Reshaping a nanobody against PTS sugar transporter subunit IIA

The starting design was a nanobody that sat against its target, subunit IIA of a PTS sugar transporter from Enterococcaceae, almost entirely through its CDR3 loop. None of these binders was made or assayed, so every structure and every effect on binding is a prediction.

Target sequence: MQQGRILKVGEQAVDKEENILIFFGENITEGLRPYSVVQSIDEPEKIELSVGDKILFGQQEYQVTYVGRLVNQNLQTIQHTSFVFSDEPQDKLTSSVYLTPAKLPDISAGMTITYC

Starting nanobody: DVQLVESGGGLVQPGGSLRLSCAASGFISRLKTMGWFRQAPGKEREFIGAINLGEGRAYYAVSEKGRFTISRDNSKNTLYLQMNSLRPEDTAVYYCAASTFRKPFKFNPDLYLYWGQGTLVTVSS

Predicted starting complex, target first:
């Protein structure tokens, strides 16, 4: 179990018409920052996500249904992934984690993210 | 399945113009955004601009303002990149890309699921 904290939510990071959130660590490039959620993960090198694992946004629980091939490496090195909240992962992006239920979590700066 | 095929690359002199095309085929009804990227030798892939297929509005990287124009032909599912006032530093492989997401993903290549093979543009005297 690893914990992270949302440091900042970019002004255009959330689009309620699209169930996707893009996360990066603090070293995100400025061009991506407005579209992204910036997090800081405690001991990110220990993260290893698998199908069936749980991710909590605060107390909002989600289950992993697909893990892209680059996700664990990106989380461990630059704390980056795209979370897609979809019950049918038809577009299997290599940098994305698919989560169920198909509903955007509420997010805010200061929130704890738990990687179970 | 979606396939993207770029064409129109080649050798052009500095100050010249070139128009690139990207033909989209297959199950294109899910596409919501199409865009152009480029990659110069030894450099990272760089966003040029994108167009929202529903609204028709184009967005550009700040560095490309005024020289490049993105447009599309709705009847042929073809995206265009008009490049004017070309310089040697514009030499690169130019890629067409497409996404099933609408916003806010103009600069993020991770959300472009489909990519063409690229077309080489060389700007040299």
């Amino acid at each position: 179990m690893q914990q992270g904290r949302i440091l900042k939510v970019g002004e255009q990071a959330v689009d309620k018409e699209e169930n996707i959130l893009i996360f990066f660590g603090e070293n995100i490039t400025e061009g991506l920052r407005p579209y992204s959620v910036v997090q800081s993960i405690d001991e990110p090198e220990k993260i290893e996500l698998s199908v069936g694992d749980k991710i909590l946004f605060g107390q909002q629980e989600y289950q992993v249904t697909y893990v892209g091939r680059l996700v664990n490496q990106n989380l461990q090195t630059i704390q980056h992934t795209s979370f897609v909240f979809s019950d049918e992962p038809q577009d299997k992006l290599t940098s994305s984690v698919y989560l169920t239920p198909a509903k955007l979590p509420d997010i805010s700066a200061g929130m704890t993210i738990t990687y179970c | 399945d979606v396939q993207l095929v770029e064409s129109g690359g080649g050798l052009v002199q500095p100050g010249g113009s070139l128009r690139l095309s990207c033909a989209a085929s297959g199950f294109i009804s899910r596409l919501k955004t199409m865009g152009w990227f480029r990659q110069a030798p030894g450099k990272e892939r760089e966003f040029i601009g994108a167009i929202n297929l529903g609204e028709g509005r184009a967005y550009y990287a700040v560095s490309e303002k005024g020289r490049f124009t993105i447009s599309r032909d709705n009847s042929k599912n073809t995206l265009y990149l008009q490049m004017n006032s070309l310089r040697p530093e514009d030499t690169a492989v130019y890629y067409c890309a497409a996404s099933t997401f609408r916003k806010p993903f103009k600069f993020n290549p991770d959300l472009y699921l489909y990519w063409g093979q690229g077309t080489l543009v060389t700007v040299s005297s």

Residues are numbered sequentially along each chain, without an antibody numbering scheme. All those named here from 100 upward belong to the binder's CDR3 and its immediate flank.

The binder's Phe101, Pro104, Phe105, Phe107 and Leu111 covered a largely hydrophobic surface formed by the target's strand residues Ile20 and Ile22 and helix residues Leu32 and Tyr35. Arg102 and Lys103 met an acidic target loop carrying Asp15 and Glu18. On another loop, the target's Asp91 engaged the binder's Arg30, Thr100 and Leu113. Each mutant was compared with the parent sequence, meaning the best design up to that point, and a substitution was kept only if it brought a predicted gain.

The first mutant, with tyrosine in place of Phe101, left predicted binding about the same. Both rings lay against the target's Glu18 and Ile20, and tyrosine also reached Leu93. In this setting the extra hydroxyl seemed to be tolerated without being useful, and phenylalanine stayed.

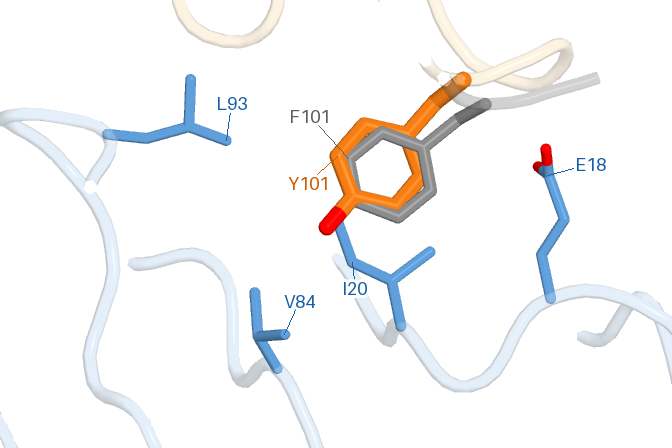
Tyrosine in place of Phe101, with the old side chain gray, the new one orange, and target residues Glu18, Ile20, Val84 and Leu93 blue. Here and below, any dashes link polar atoms that lie close in one sampled model; the text follows the consensus of the predictions, so the two can differ.

Phenylalanine in place of Asn108 brought a large predicted gain. Asparagine had made no consistent contact, whereas the ring nestled among the target's Ile22, Phe24, Leu32 and Tyr35. It probably helped by burying hydrophobic surface where strand and helix residues meet. The nanobody also shifted, adding contacts from Lys103 to the target's Glu18 and from Leu113 to its Lys92. This mutant became the parent sequence.

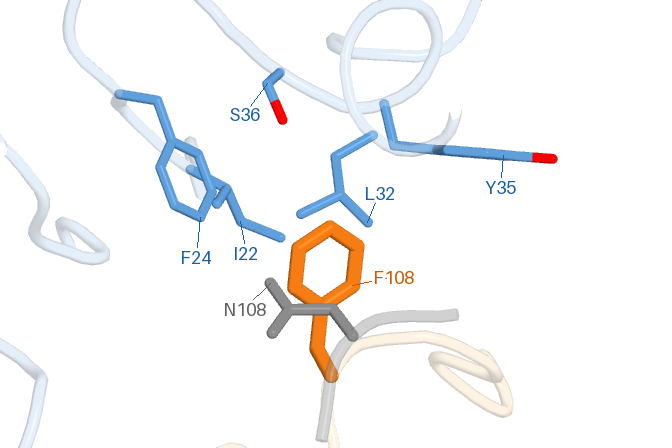
Phenylalanine in place of Asn108, beside target residues Ile22, Phe24, Leu32 and Tyr35.

With tryptophan in place of Leu113, the result was a predicted loss. Leucine had rested against the target's loop residues Lys92 and Leu93, and tryptophan touched both as well as Asp91. New hydrogen bonds formed elsewhere, but Phe101 lost contact with the target's Val84. The bulky indole may have disturbed the neighboring fit, a reminder that added contacts need not improve a design.

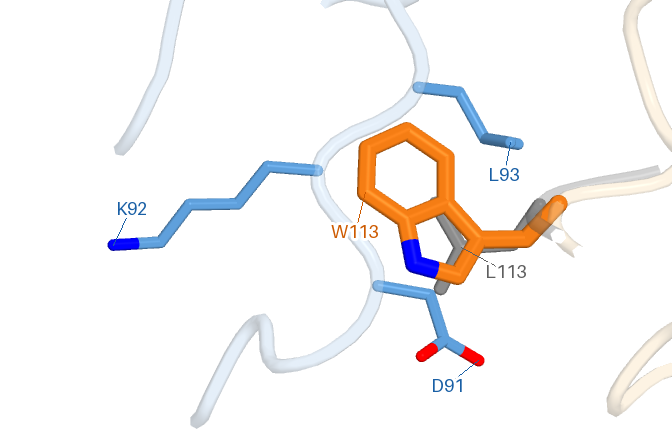
Tryptophan in place of Leu113, beside target residues Asp91, Lys92 and Leu93.

Arginine in place of Phe101 caused a large predicted loss. In this parent the ring lay among the target's Glu18, Ile20, Val84 and Leu93. Arginine exchanged those contacts for a salt bridge with Glu18 and a hydrogen bond to Asn19. These polar bonds, which must compete with water, apparently could not repay the lost hydrophobic burial.

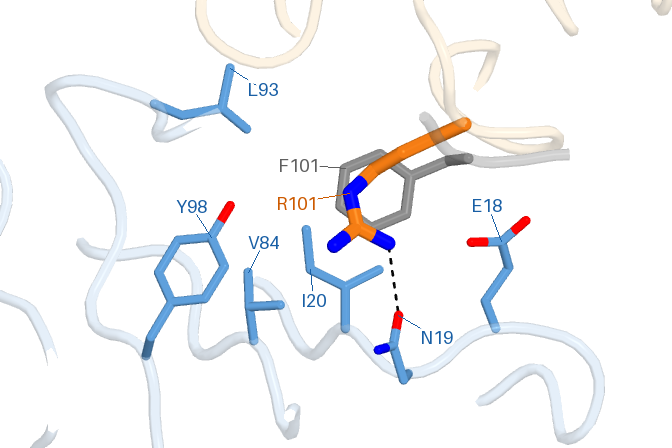
Arginine in place of Phe101, with target residues Glu18, Asn19, Ile20, Val84 and Leu93.

Valine in place of Phe101 also gave a large predicted loss. The mutant could not be placed reliably on the target, so its contacts offer no explanation. Valine is hydrophobic but short and branched, and it may have been unable to span the surface that the ring had covered.

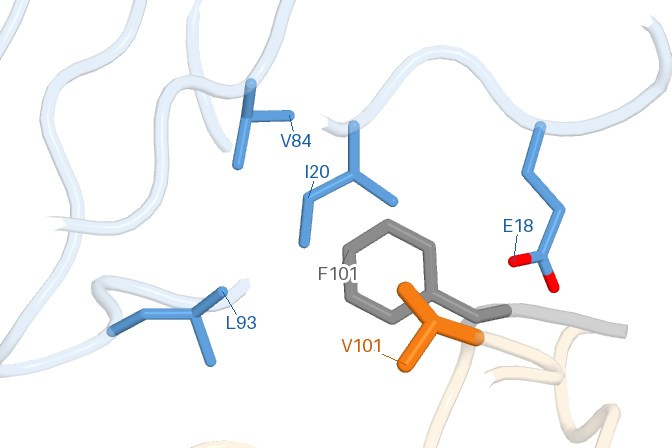
Valine in place of Phe101, with target residues Glu18, Ile20, Val84 and Leu93.

Lysine in place of Arg102 made little predicted difference. Arginine had formed salt bridges with the target's Glu17 and Glu18, while lysine kept only the backbone hydrogen bond to Glu18, and Lys103 gained one of its own. Those particular salt bridges therefore seemed dispensable, at least while a positive charge remained near the acidic loop. The parent kept arginine.

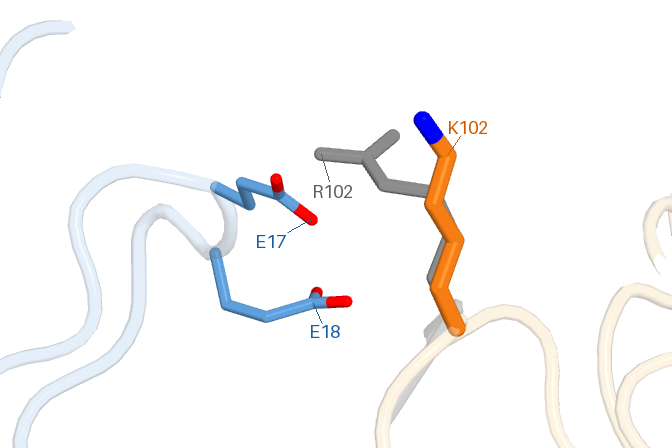
Lysine in place of Arg102, beside target residues Glu17 and Glu18.

Putting glutamine in place of Phe108 led to a large predicted loss. Glutamine still met the target's Phe24 and Leu32 but no longer Ile22 or Tyr35, and the binder's Phe105 and Phe107 lost contacts too. New polar bonds from Arg102 and Asp110 did not compensate. Both amides tried here, asparagine and glutamine, fared far worse than phenylalanine, suggesting that this patch favored a broad nonpolar side chain.

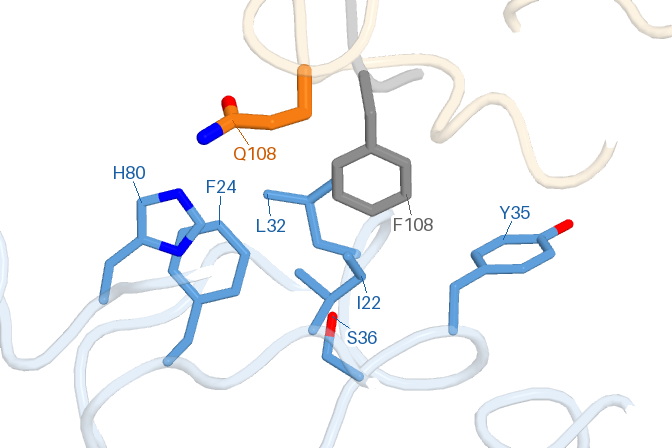
Glutamine in place of Phe108, with target residues Ile22, Phe24, Leu32 and Tyr35.

The mutant with valine in place of Leu111 showed a large predicted loss. Leucine had sat against the target's Ile20, whereas valine only grazed Ile20, Ile22, Ser82 and Leu93. Since both side chains are hydrophobic, the likely cause was shape, with valine one carbon shorter and branching closer to the backbone.

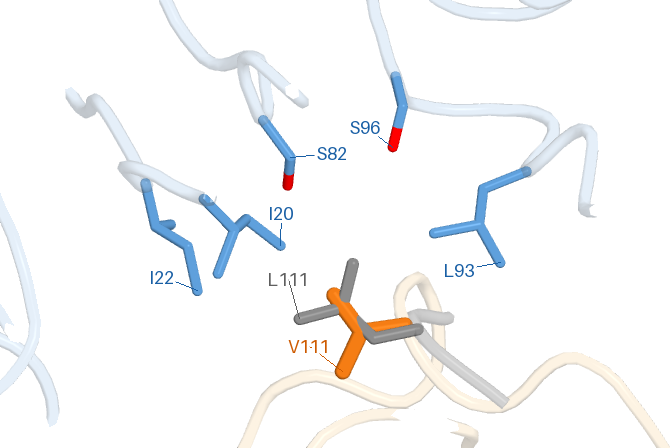
Valine in place of Leu111, with target residues Ile20, Ile22, Ser82 and Leu93.

Alanine in place of Leu113 produced a predicted gain. The contacts with the target's Lys92 and Leu93 gave way to contact with Asp91, which does not by itself explain the improvement. Taken with the tryptophan mutant, it suggested that a small side chain sat more easily against this target loop. The parent sequence now carried both Phe108 and Ala113.

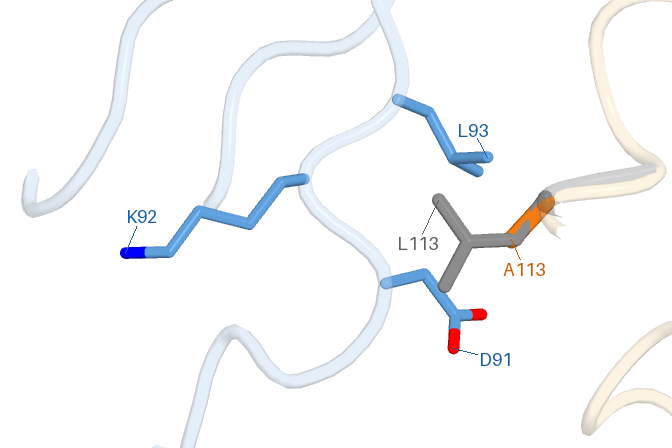
Alanine in place of Leu113, beside target residues Asp91, Lys92 and Leu93.

Valine in place of Leu111, tried in the new parent, again gave a large predicted loss. Leucine's contact with the target's Ile20 was once more reduced to glancing touches. In addition, Phe101 parted from the target's Leu93 and Phe108 from its Tyr35. Trimming position 113 had apparently not eased the need for leucine's reach.

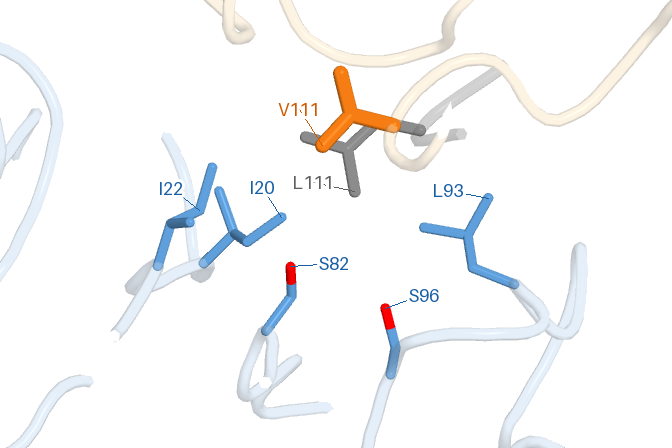
Valine in place of Leu111, with target residues Ile20, Ile22, Ser82, Leu93 and Ser96.

Tyrosine in place of Phe101 this time brought a large predicted loss. It kept the target's Glu18 and Ile20 but missed Val84 and Leu93, while Phe105 lost the target's Ile22 and Phe108 its Phe24. The same substitution had been neutral in the starting design. The altered interface may have left less room for a hydroxyl, and the contrast shows that tolerance in one parent need not carry over to another.

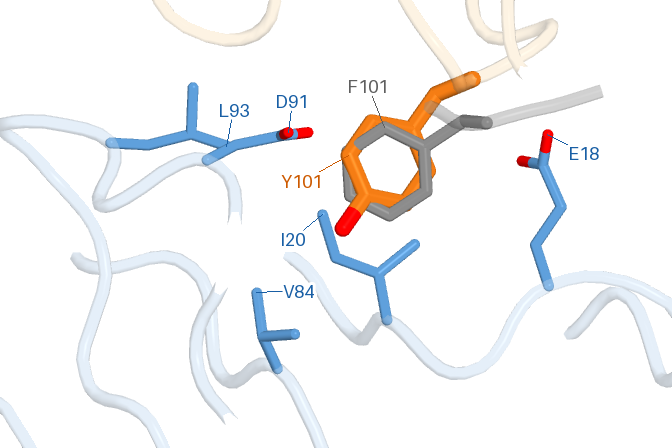
Tyrosine in place of Phe101, with target residues Glu18, Ile20, Val84, Asp91 and Leu93.

For glycine in place of Lys103, the predicted loss was large. Lysine had lain along the target's Glu18, but glycine scarcely reached Asp15 or Glu18. The substitution removed both contact surface and a positive charge beside the acidic loop, and it may also have made CDR3 more flexible. This mutant could not separate those effects.

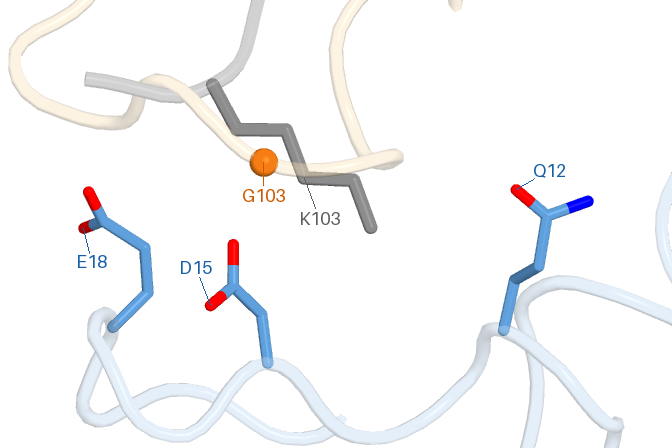
Glycine in place of Lys103, near target residues Gln12, Asp15 and Glu18.

Histidine in place of Phe105 resulted in a predicted loss. Phenylalanine had covered the target's Ile20 and Ile22, while histidine found no lasting partner. Its smaller, more polar ring was probably a poor match for the isoleucines, and new polar bonds from Arg102 and Lys103 did not make up the difference.

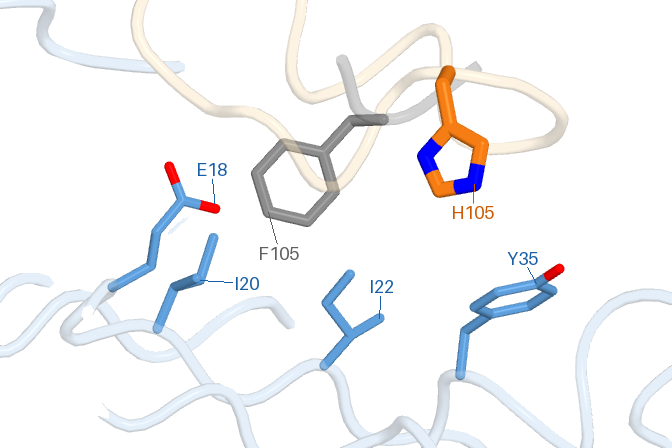
Histidine in place of Phe105, with target residues Glu18, Ile20, Ile22 and Tyr35.

With proline in place of Phe101 came a large predicted loss. No dependable binding arrangement emerged, so the cause remained uncertain. Proline removes the aromatic ring and restricts the backbone, and either change could have unsettled the loop.

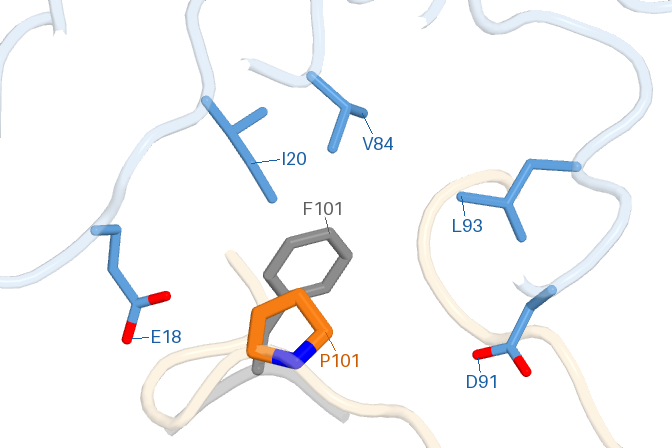
Proline in place of Phe101, with target residues Glu18, Ile20, Val84 and Leu93.

Tyrosine in place of Leu111 gave a large predicted loss. The ring lay against the target's His80 and Ser82 and formed a hydrogen bond to His80, but leucine's contact with Ile20 was gone. The smaller valine and the larger tyrosine had both weakened or lost that contact, pointing to a site that selected for shape.

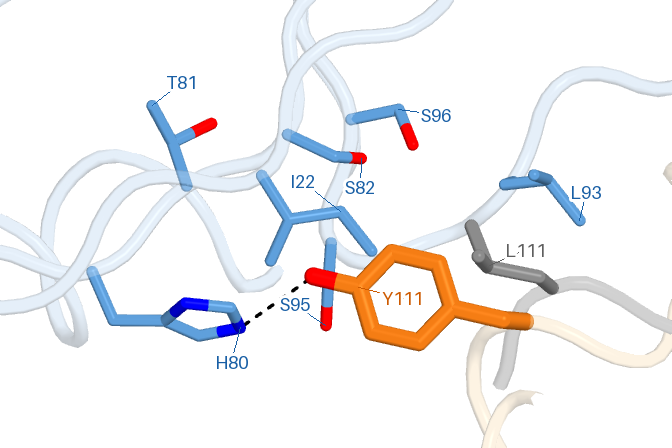
Tyrosine in place of Leu111, with target residues Ile22, His80, Ser82 and Leu93.

Arginine in place of Phe101, now alongside Ala113, repeated its large predicted loss. A salt bridge with the target's Glu18 was all that replaced the ring's contacts with Glu18, Ile20, Val84 and Leu93. Despite the nearby acid, the site behaved as a mainly hydrophobic one in both parents.

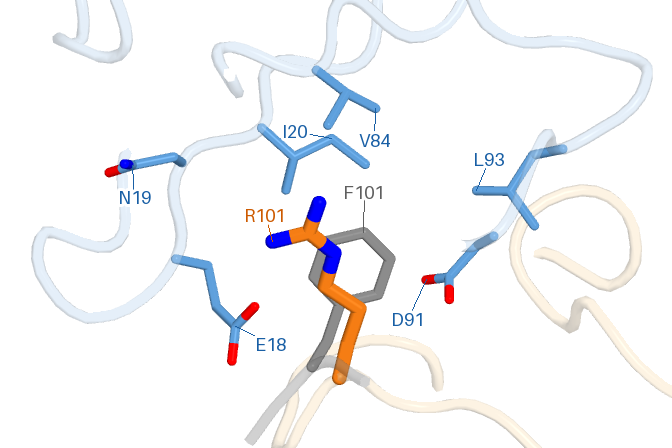
Arginine in place of Phe101, with target residues Glu18, Asn19, Ile20, Val84, Asp91 and Leu93.

Aspartate in place of Arg102 caused a large predicted loss. The backbone hydrogen bond to the target's Glu18 survived, but the new carboxylate sat close to that residue's own negative charge, and Lys103 lost its contact there. Repulsion was the likely cause, consistent with the earlier tolerance of lysine.

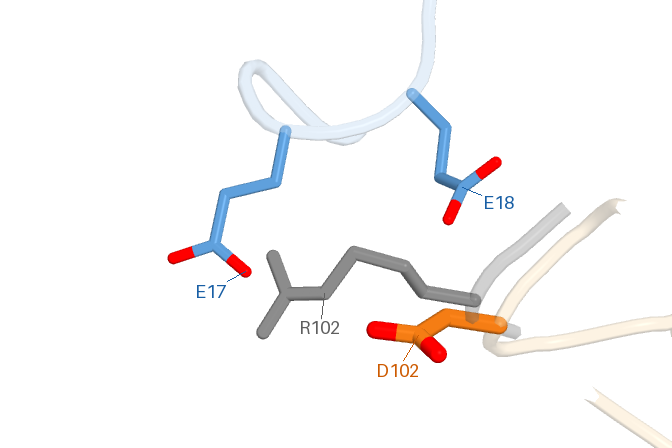
Aspartate in place of Arg102, beside target residues Glu17 and Glu18.

The best design overall carried phenylalanine in place of Asn108 and alanine in place of Leu113. It showed a large predicted gain over the start, and its interface was modelled with confidence.

Final nanobody: DVQLVESGGGLVQPGGSLRLSCAASGFISRLKTMGWFRQAPGKEREFIGAINLGEGRAYYAVSEKGRFTISRDNSKNTLYLQMNSLRPEDTAVYYCAASTFRKPFKFFPDLYAYWGQGTLVTVSS

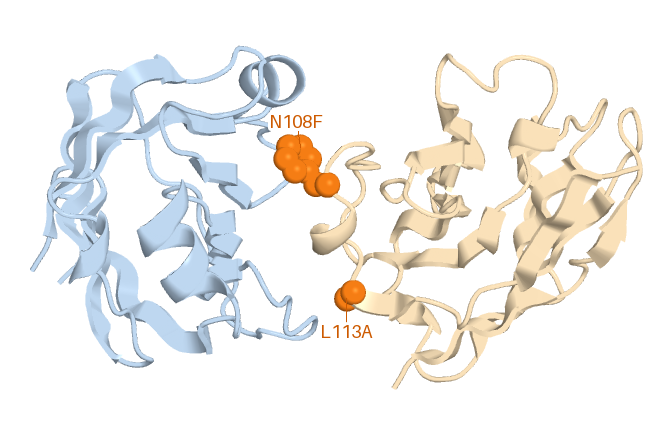
The whole final complex, with the target pale blue, the binder pale orange, and the changed side chains, Phe108 and Ala113, as orange spheres.

Against this target, the predictions favored a CDR3 that covered the hydrophobic strand and helix surface with well-fitted nonpolar side chains. They preferred phenylalanine at binder position 101 against the target's Ile20, Val84 and Leu93, at 105 against Ile20 and Ile22, and at 108 against Ile22, Phe24, Leu32 and Tyr35, with leucine at 111 reaching Ile20. Phe107 lay against the target's helix, and Thr100 and Asp110 formed hydrogen bonds to its Asp91 and Ser95, though these three positions were never varied.

Around that core, the predictions favored arginine or lysine at 102 and lysine at 103 beside the target's acidic loop, and a small residue such as alanine at 113. They argued against a negative charge at 102, glycine at 103, bulk at 113, and valine or tyrosine at 111. They also disfavored smaller or more polar replacements for the core phenylalanines, even when these offered a new hydrogen bond or salt bridge.